Scientist: How does a nanobody grip a surface where exposed hydrophobic side chains on strands lie beside glycine-containing loops? It has to cover the greasy parts without stranding polar backbone groups. The target is a MoaD/ThiS family protein from Aminivibrio, possibly a single domain of it.

Target sequence: MQYTVRFFGVLAMNLGVTSGEAVVLELPENPVYGDVLDGIRERFAGHIPPSMWDEEAGCLHRGILAFGADGKFLARNRDLPLPGGGEVRFHLPLSGG

Starting nanobody: QVQLQESGGGLVQPGGSLRLSCAASGSISRFLFMGWYRQAPGKQRELVAAINNVDSTDYADSVKGRFTISRDNAKNTVYLQMNSLKPEDTAVYYCTALDEETDVYYWGQGTQVTVSS

Here is the predicted structure of the unmutated complex.
């Protein structure tokens, strides 16, 4: 099935996409959050900085916030059901100065 | 432009509690989320807790069950109640907020939390 993710700020820059650009993933039927994470890794293979990924957890780095268009945060748990609103959004807050 | 001011840090013994406050200079209802990050010496800044505009919350695994984030829109303030503190919680704690319309992140200057005997 198709599923949308969006990356903002420095995350988008590191992945070579425009901030807020829709990135469409092809996921298995009845996907969970882990399938989204795997889909991101496949879509951007070779472009994901090691600092963005937590290999032990199989998730994005613990400084990255993930939440759905319905406003629900996604904890770093691969088994979570997907949020409402048909997409997940990713932010990495950086100090501006 | 919004300013964030943290308070409530200090020195506490293991097992103790602290409550951090983050006061915003304007309405916090404009933020998609507010949250707390921490940074210990020599480590990367990490998420501690976040709360969004519909009161959905997120916590680092290392603090889940011990820390509670909450907000008070009338006071334009976000709180972090920290219970059962451990030496590994020692860090500078930073408040952050994301303006939904501009995608601008605001940061406070940080407040030191030290957990030591």
């Amino acid at each position: 099935m198709q599923y949308t993710v969006r990356f903002f700020g420095v995350l988008a820059m590191n992945l070579g996409v425009t901030s807020g650009e829709a990135v469409v993933l092809e996921l298995p039927e009845n996907p969970v959050y882990g399938d989204v994470l795997d889909g991101i890794r496949e879509r951007f293979a070779g472009h994901i900085p090691p600092s963005m990924w937590d290999e032990e957890a199989g998730c994005l780095h613990r400084g990255i916030l993930a939440f759905g268009a319905d406003g629900k945060f996604l904890a770093r748990n691969r088994d979570l059901p997907l949020p409402g609103g048909g997409e997940v959004r990713f932010h990495l807050p950086l100090s501006g100065g | 432009q919004v300013q964030l001011q943290e308070s409530g840090g200090g020195l506490v013994q293991p097992g103790g509690s602290l409550r951090l406050s983050c006061a915003a200079s304007g309405s916090i209802s404009r933020f998609l989320f507010m949250g707390w990050y921490r940074q210990a010496p020599g480590k990367q800044r990490e998420l501690v807790a976040a709360i969004n505009n519909v009161d959905s919350t997120d916590y680092a695994d290392s603090v889940k069950g011990r820390f509670t984030i909450s907000r008070d829109n009338a006071k334009n303030t976000v709180y972090l109640q920290m219970n059962s503190l451990k030496p590994e919680d020692t860090a500078v704690y930073y408040c952050t907020a994301l303006d939904e319309e501009t995608d601008v992140y605001y940061w406070g200057q940080g407040t030191q939390v030290t957990v030591s005997s």

Colleague: The structures and effects here all come from computation, not experiment. Numbering runs sequentially along each chain, with no antibody scheme. Each candidate is compared with the parent, the best design so far.

Scientist: The first candidate combines F33M and S56N. What do the original residues touch?

Colleague: The binder's Phe33, in CDR1, lies against target Leu65, Phe67, Phe73 and Pro93, while Ser56, in CDR2, hydrogen-bonds to the Phe73 backbone. The candidate is predicted to bind more weakly. It has no reliable pose, and either replacement could be responsible.

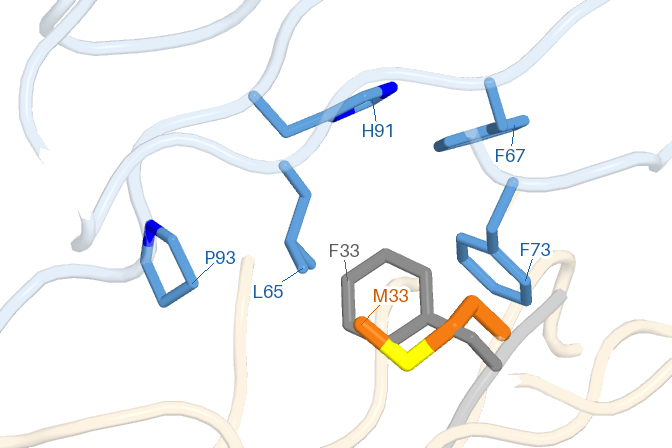
F33M near target Leu65, Phe67, Phe73, His91 and Pro93, with the old side chain gray, the new one orange and target residues blue. The close-ups each come from a single predicted structure, whose polar contacts are dashed; the description keeps to bonds found in a majority of the models.

Scientist: What about A50L, in CDR2?

Colleague: The binder's Ala50 rests against target Phe73. With leucine, predicted affinity falls. The binding geometry becomes uncertain, but a plausible reading is that there is little room beyond a methyl group.

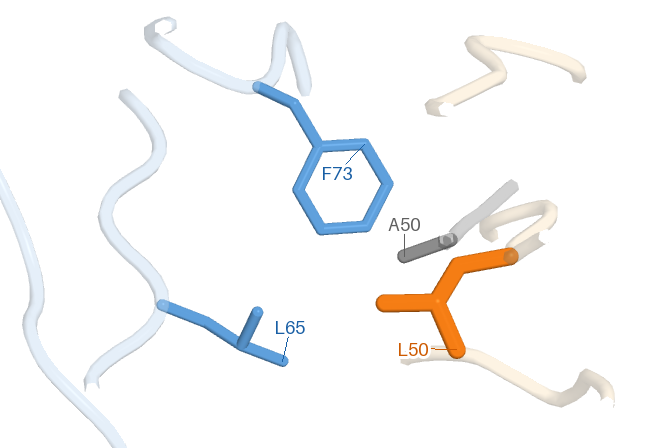
A50L beside target Leu65 and Phe73.

Scientist: And its neighbor, with I51Y?

Colleague: Ile51 only grazes target Phe73, and predicted affinity is essentially unchanged. Tyrosine is just as peripheral, so this side chain probably contributes little. The parent stays.

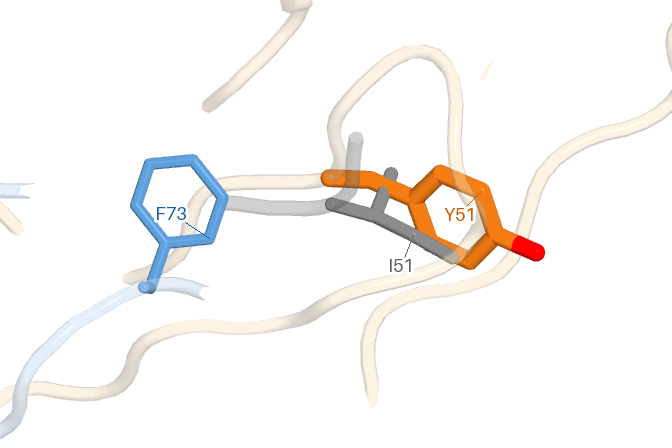
I51Y near target Phe73.

Scientist: Suppose A50Q comes with L98P.

Colleague: Ala50 meets target Phe73, and Leu98, in CDR3, meets target His91. This pair is predicted to bind far worse, and no dependable pose emerges. Glutamine may crowd the interface and proline may distort CDR3, but their effects cannot be separated.

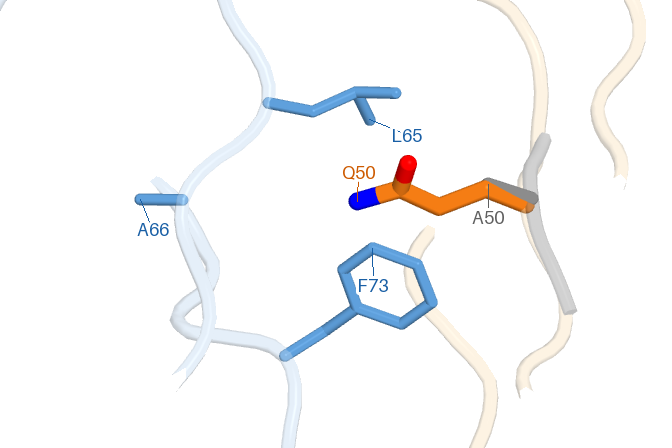
A50Q near target Leu65, Ala66 and Phe73, with the variant laid onto the parent's pose.

Scientist: How does N52D fare?

Colleague: Asn52, in CDR2, hydrogen-bonds to the backbone of target Gly71 and touches Phe73. The candidate is predicted to bind more weakly, with its placement unresolved. Aspartate has a similar shape but is charged and lacks a side-chain hydrogen-bond donor, which could suit a backbone carbonyl poorly.

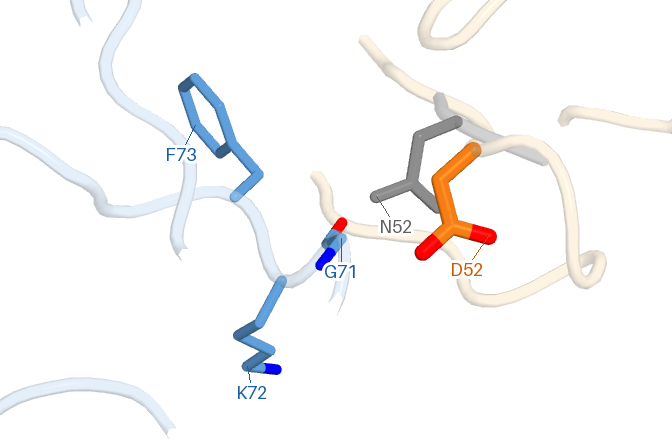
N52D beside target Gly71, Lys72 and Phe73.

Scientist: Take D58I together with L98H.

Colleague: Asp58, in CDR2, sits against target Phe73, and Leu98 against His91. Predicted affinity rises, and this becomes the parent. Ile58 keeps the Phe73 contact, while His98 only brushes His91. The binder's Ala50 gains target Leu65, and Phe33 loses Phe73. A hydrocarbon probably suits that aromatic ring better than a carboxylate does, though this pair alone cannot assign credit.

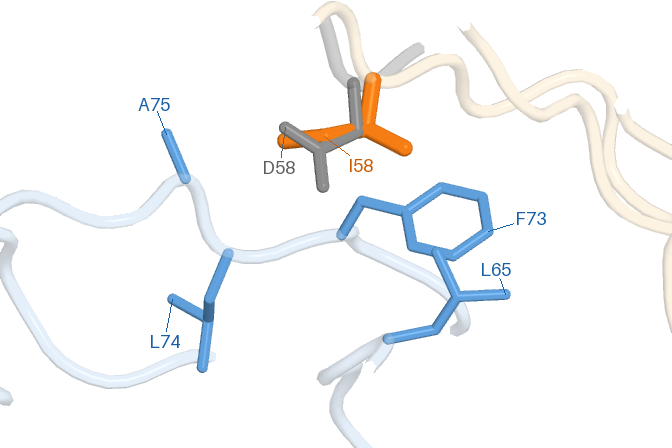
D58I among target Leu65, Phe73, Leu74 and Ala75.

Scientist: What does L32S do on that background?

Colleague: Leu32, in CDR1, leans on target Phe67. The serine version is predicted to bind more tightly and is carried forward. Ser32 only skims Phe67 and His91, but CDR3 gains contacts: Thr96 with target Pro93, His98 with His91, and Asp103 through a hydrogen bond to Ser19. Removing bulk may let the binder settle differently.

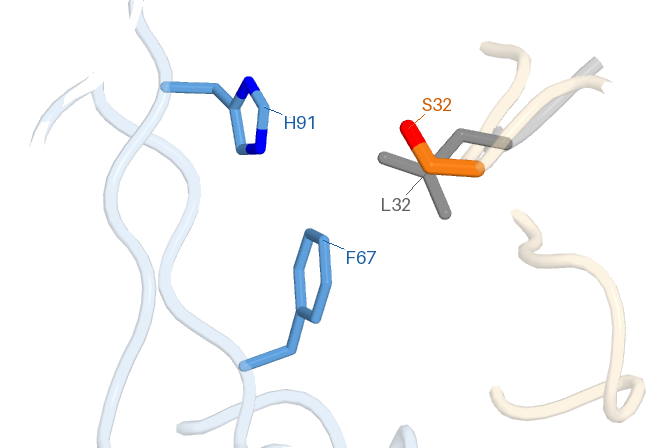
L32S near target Phe67 and His91.

Scientist: And returning position 98 to leucine, H98L?

Colleague: His98 now lies against target His91. The reversal is predicted to bind worse. Leucine still reaches His91, but the bond from the binder's Asp103 to target Ser19 disappears. Histidine therefore helps in this background, perhaps by positioning CDR3.

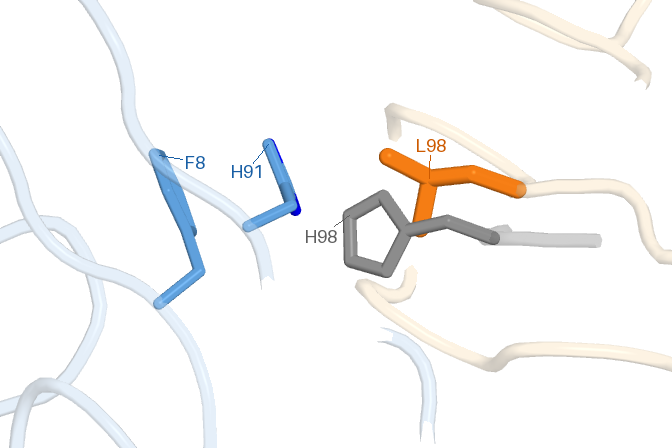
H98L beside target Phe8 and His91.

Scientist: What happens with D103A?

Colleague: Asp103 supplies that hydrogen bond to target Ser19. Predicted affinity falls. Alanine makes no lasting contact with the target, which suggests that the polar link is useful.

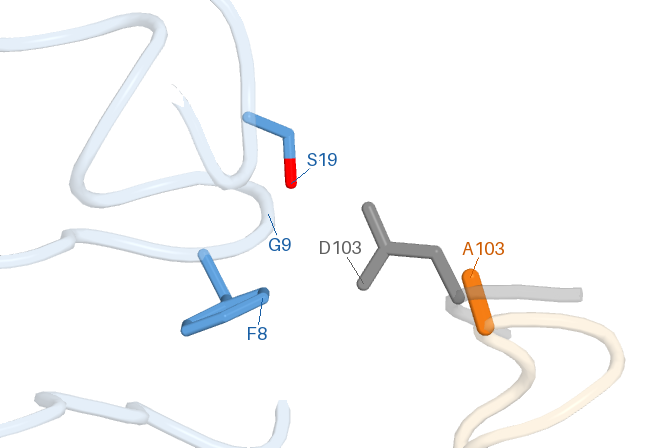
D103A near target Phe8, Gly9 and Ser19.

Scientist: Consider A50K with S56T.

Colleague: The parent's Ala50 touches target Leu65 and Phe73, and Ser56 bonds to the Phe73 backbone. The candidate is predicted to bind much more weakly and has no trustworthy pose. Lysine would bring bulk and charge into a hydrophobic spot, although threonine's extra methyl could also interfere.

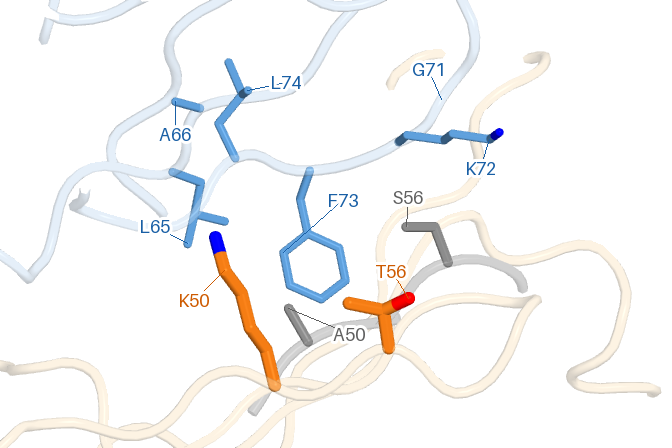
A50K and S56T around target Leu65, Ala66, Gly71, Lys72, Phe73 and Leu74.

Scientist: What about N52T?

Colleague: Asn52 has its bond to the target's Gly71 backbone and its contact with Phe73. Predicted affinity rises sharply, making this the parent. Thr52 keeps both and also nestles against Phe67 and Gly71. The binder's Ser32 gains Phe67 and Ser56 gains Lys72, while Tyr37 loses its packing with Gly63. Threonine probably fits because it offers a hydroxyl for the backbone and a methyl for the rings, without aspartate's charge.

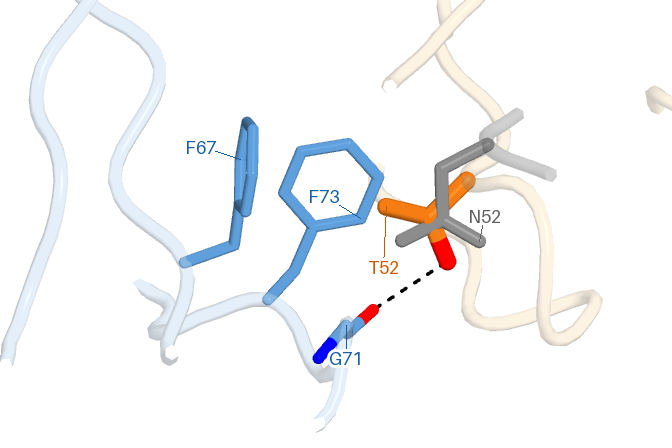
N52T among target Phe67, Gly71 and Phe73.

Scientist: How do F33P and I51L do together?

Colleague: In this parent, Phe33 spans target Leu65, Phe67, His91 and Pro93, and Ile51 just grazes Phe73. The pair is predicted to bind worse. Pro33 misses Pro93, Leu51 stays marginal, and the binder's Ser32 loses Phe67. Since position 51 tolerates tyrosine, I suspect the missing aromatic ring, but it is not isolated here.

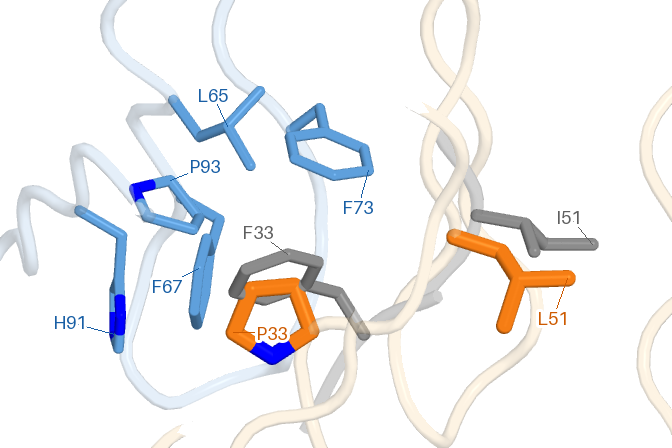
F33P and I51L near target Leu65, Phe67, Phe73, His91 and Pro93.

Scientist: And S56M alone?

Colleague: Ser56 touches target Lys72 and hydrogen-bonds to the Phe73 backbone. Predicted affinity falls steeply. Methionine reaches Gly71 and Lys72 but loses the bond, and the binder's Thr52 loses Phe67, although Glu100 picks up target Phe8. A small hydroxyl side chain seems to matter, and the exact fit may too, since the candidates carrying asparagine or threonine here are also predicted to be weaker.

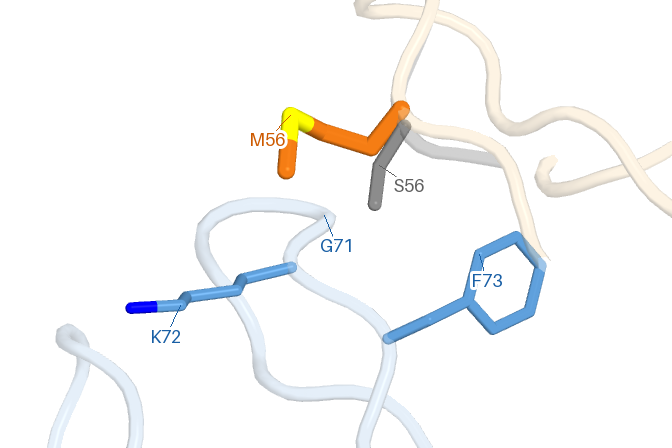
S56M beside target Gly71, Lys72 and Phe73.

Scientist: What comes of F33I with Y105S?

Colleague: Phe33 covers target Leu65, Phe67, His91 and Pro93. Tyr105, in CDR3, lies against His91 and Pro93 and hydrogen-bonds to His91. This candidate is predicted to bind far more weakly. Ile33 falls short of Pro93, Ser105 keeps only faint contacts, and the binder's Ser32 and Thr52 both lose Phe67. Removing both rings probably leaves the Pro93 region poorly covered, though each one's share is unclear.

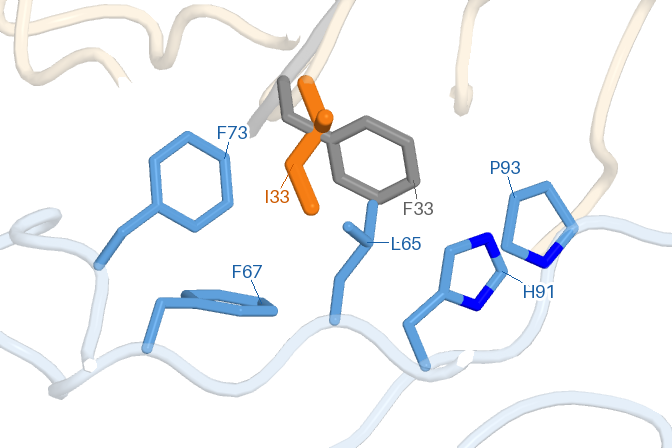
F33I near target Leu65, Phe67, Phe73, His91 and Pro93.

Scientist: Then A50Y plus I58Y?

Colleague: Ala50 contacts target Leu65 and Phe73, and Ile58 contacts Phe73. Here predicted affinity falls a long way. The tyrosines keep those partners, and the binder's Glu100 gains target Phe8, so the contacts do not explain it. Crowding would fit the other results at position 50, but Tyr58 may contribute.

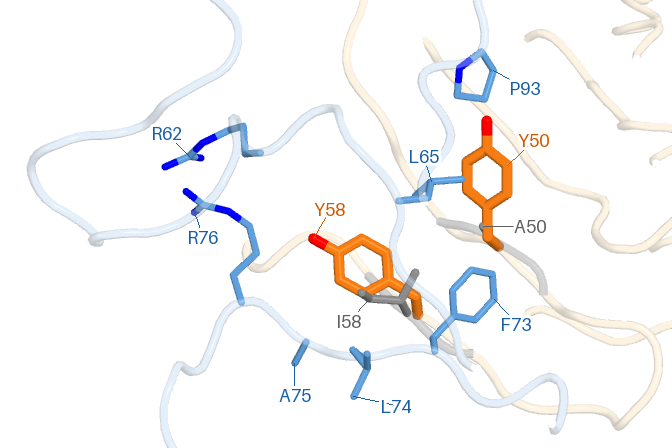
A50Y and I58Y near target Arg62, Leu65, Phe73, Leu74, Ala75, Arg76 and Pro93.

Scientist: How about Y105N by itself?

Colleague: Tyr105 provides the hydrogen bond to target His91 and a ring against His91 and Pro93. The candidate is predicted to bind much worse. Asparagine makes only glancing contact with Pro93, and the binder's Thr52 loses Phe67. Like serine, it is polar but apparently lacks the necessary reach and flat surface.

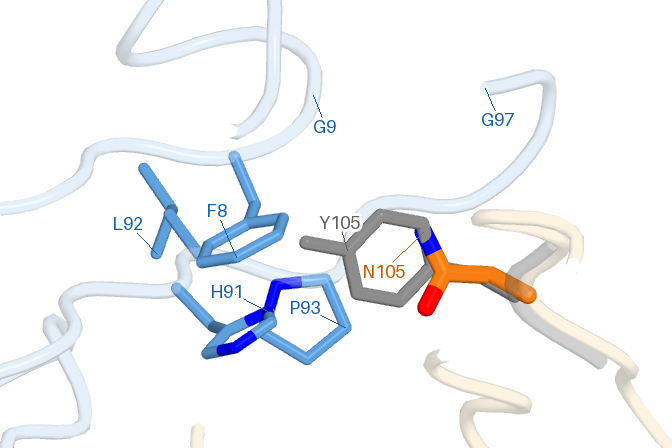
Y105N near target Phe8, Gly9, His91, Leu92, Pro93 and Gly97.

Scientist: Which design comes out best overall?

Colleague: The one carrying L32S, N52T, D58I and L98H. It has a confidently modelled interface and is predicted to bind far more tightly than the starting nanobody.

Final sequence: QVQLQESGGGLVQPGGSLRLSCAASGSISRFSFMGWYRQAPGKQRELVAAITNVDSTIYADSVKGRFTISRDNAKNTVYLQMNSLKPEDTAVYYCTAHDEETDVYYWGQGTQVTVSS

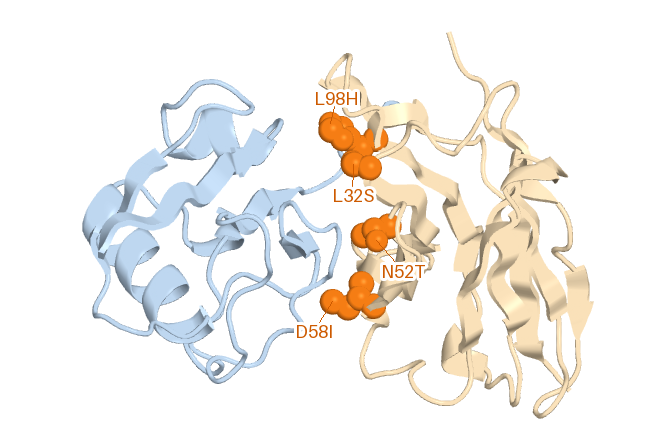
The final complex, with the target pale blue, the binder pale orange and side chains that differ from the start as orange spheres.

Scientist: So what does this target want from a binder?

Colleague: The predictions favor close coverage of target Leu65, Phe67, Phe73, His91 and Pro93, with well-placed hydrogen bonds alongside. In the binder's CDR2, that means a small Ala50, Thr52 bonding to the Gly71 backbone, Ser56 bonding to the Phe73 backbone, and probably a hydrophobic Ile58. In CDR1, they favor serine over leucine at 32 and probably the ring of Phe33, though it is never replaced alone. In CDR3, they favor His98, Asp103 for target Ser19, and Tyr105 for both packing and hydrogen bonding.

The modelled interface also uses binder residues that no candidate changes. Framework Tyr37, Arg45, Leu47 and Trp107 meet target Gly63, Leu65 and the stretch from Pro93 to Ser95, while Glu100 forms a salt bridge with target Arg89.

The predictions argue against bulk at binder position 50, aspartate at 52, a long side chain without a hydroxyl at 56, removing the polar link at 103, and a small polar substitute for the ring at 105.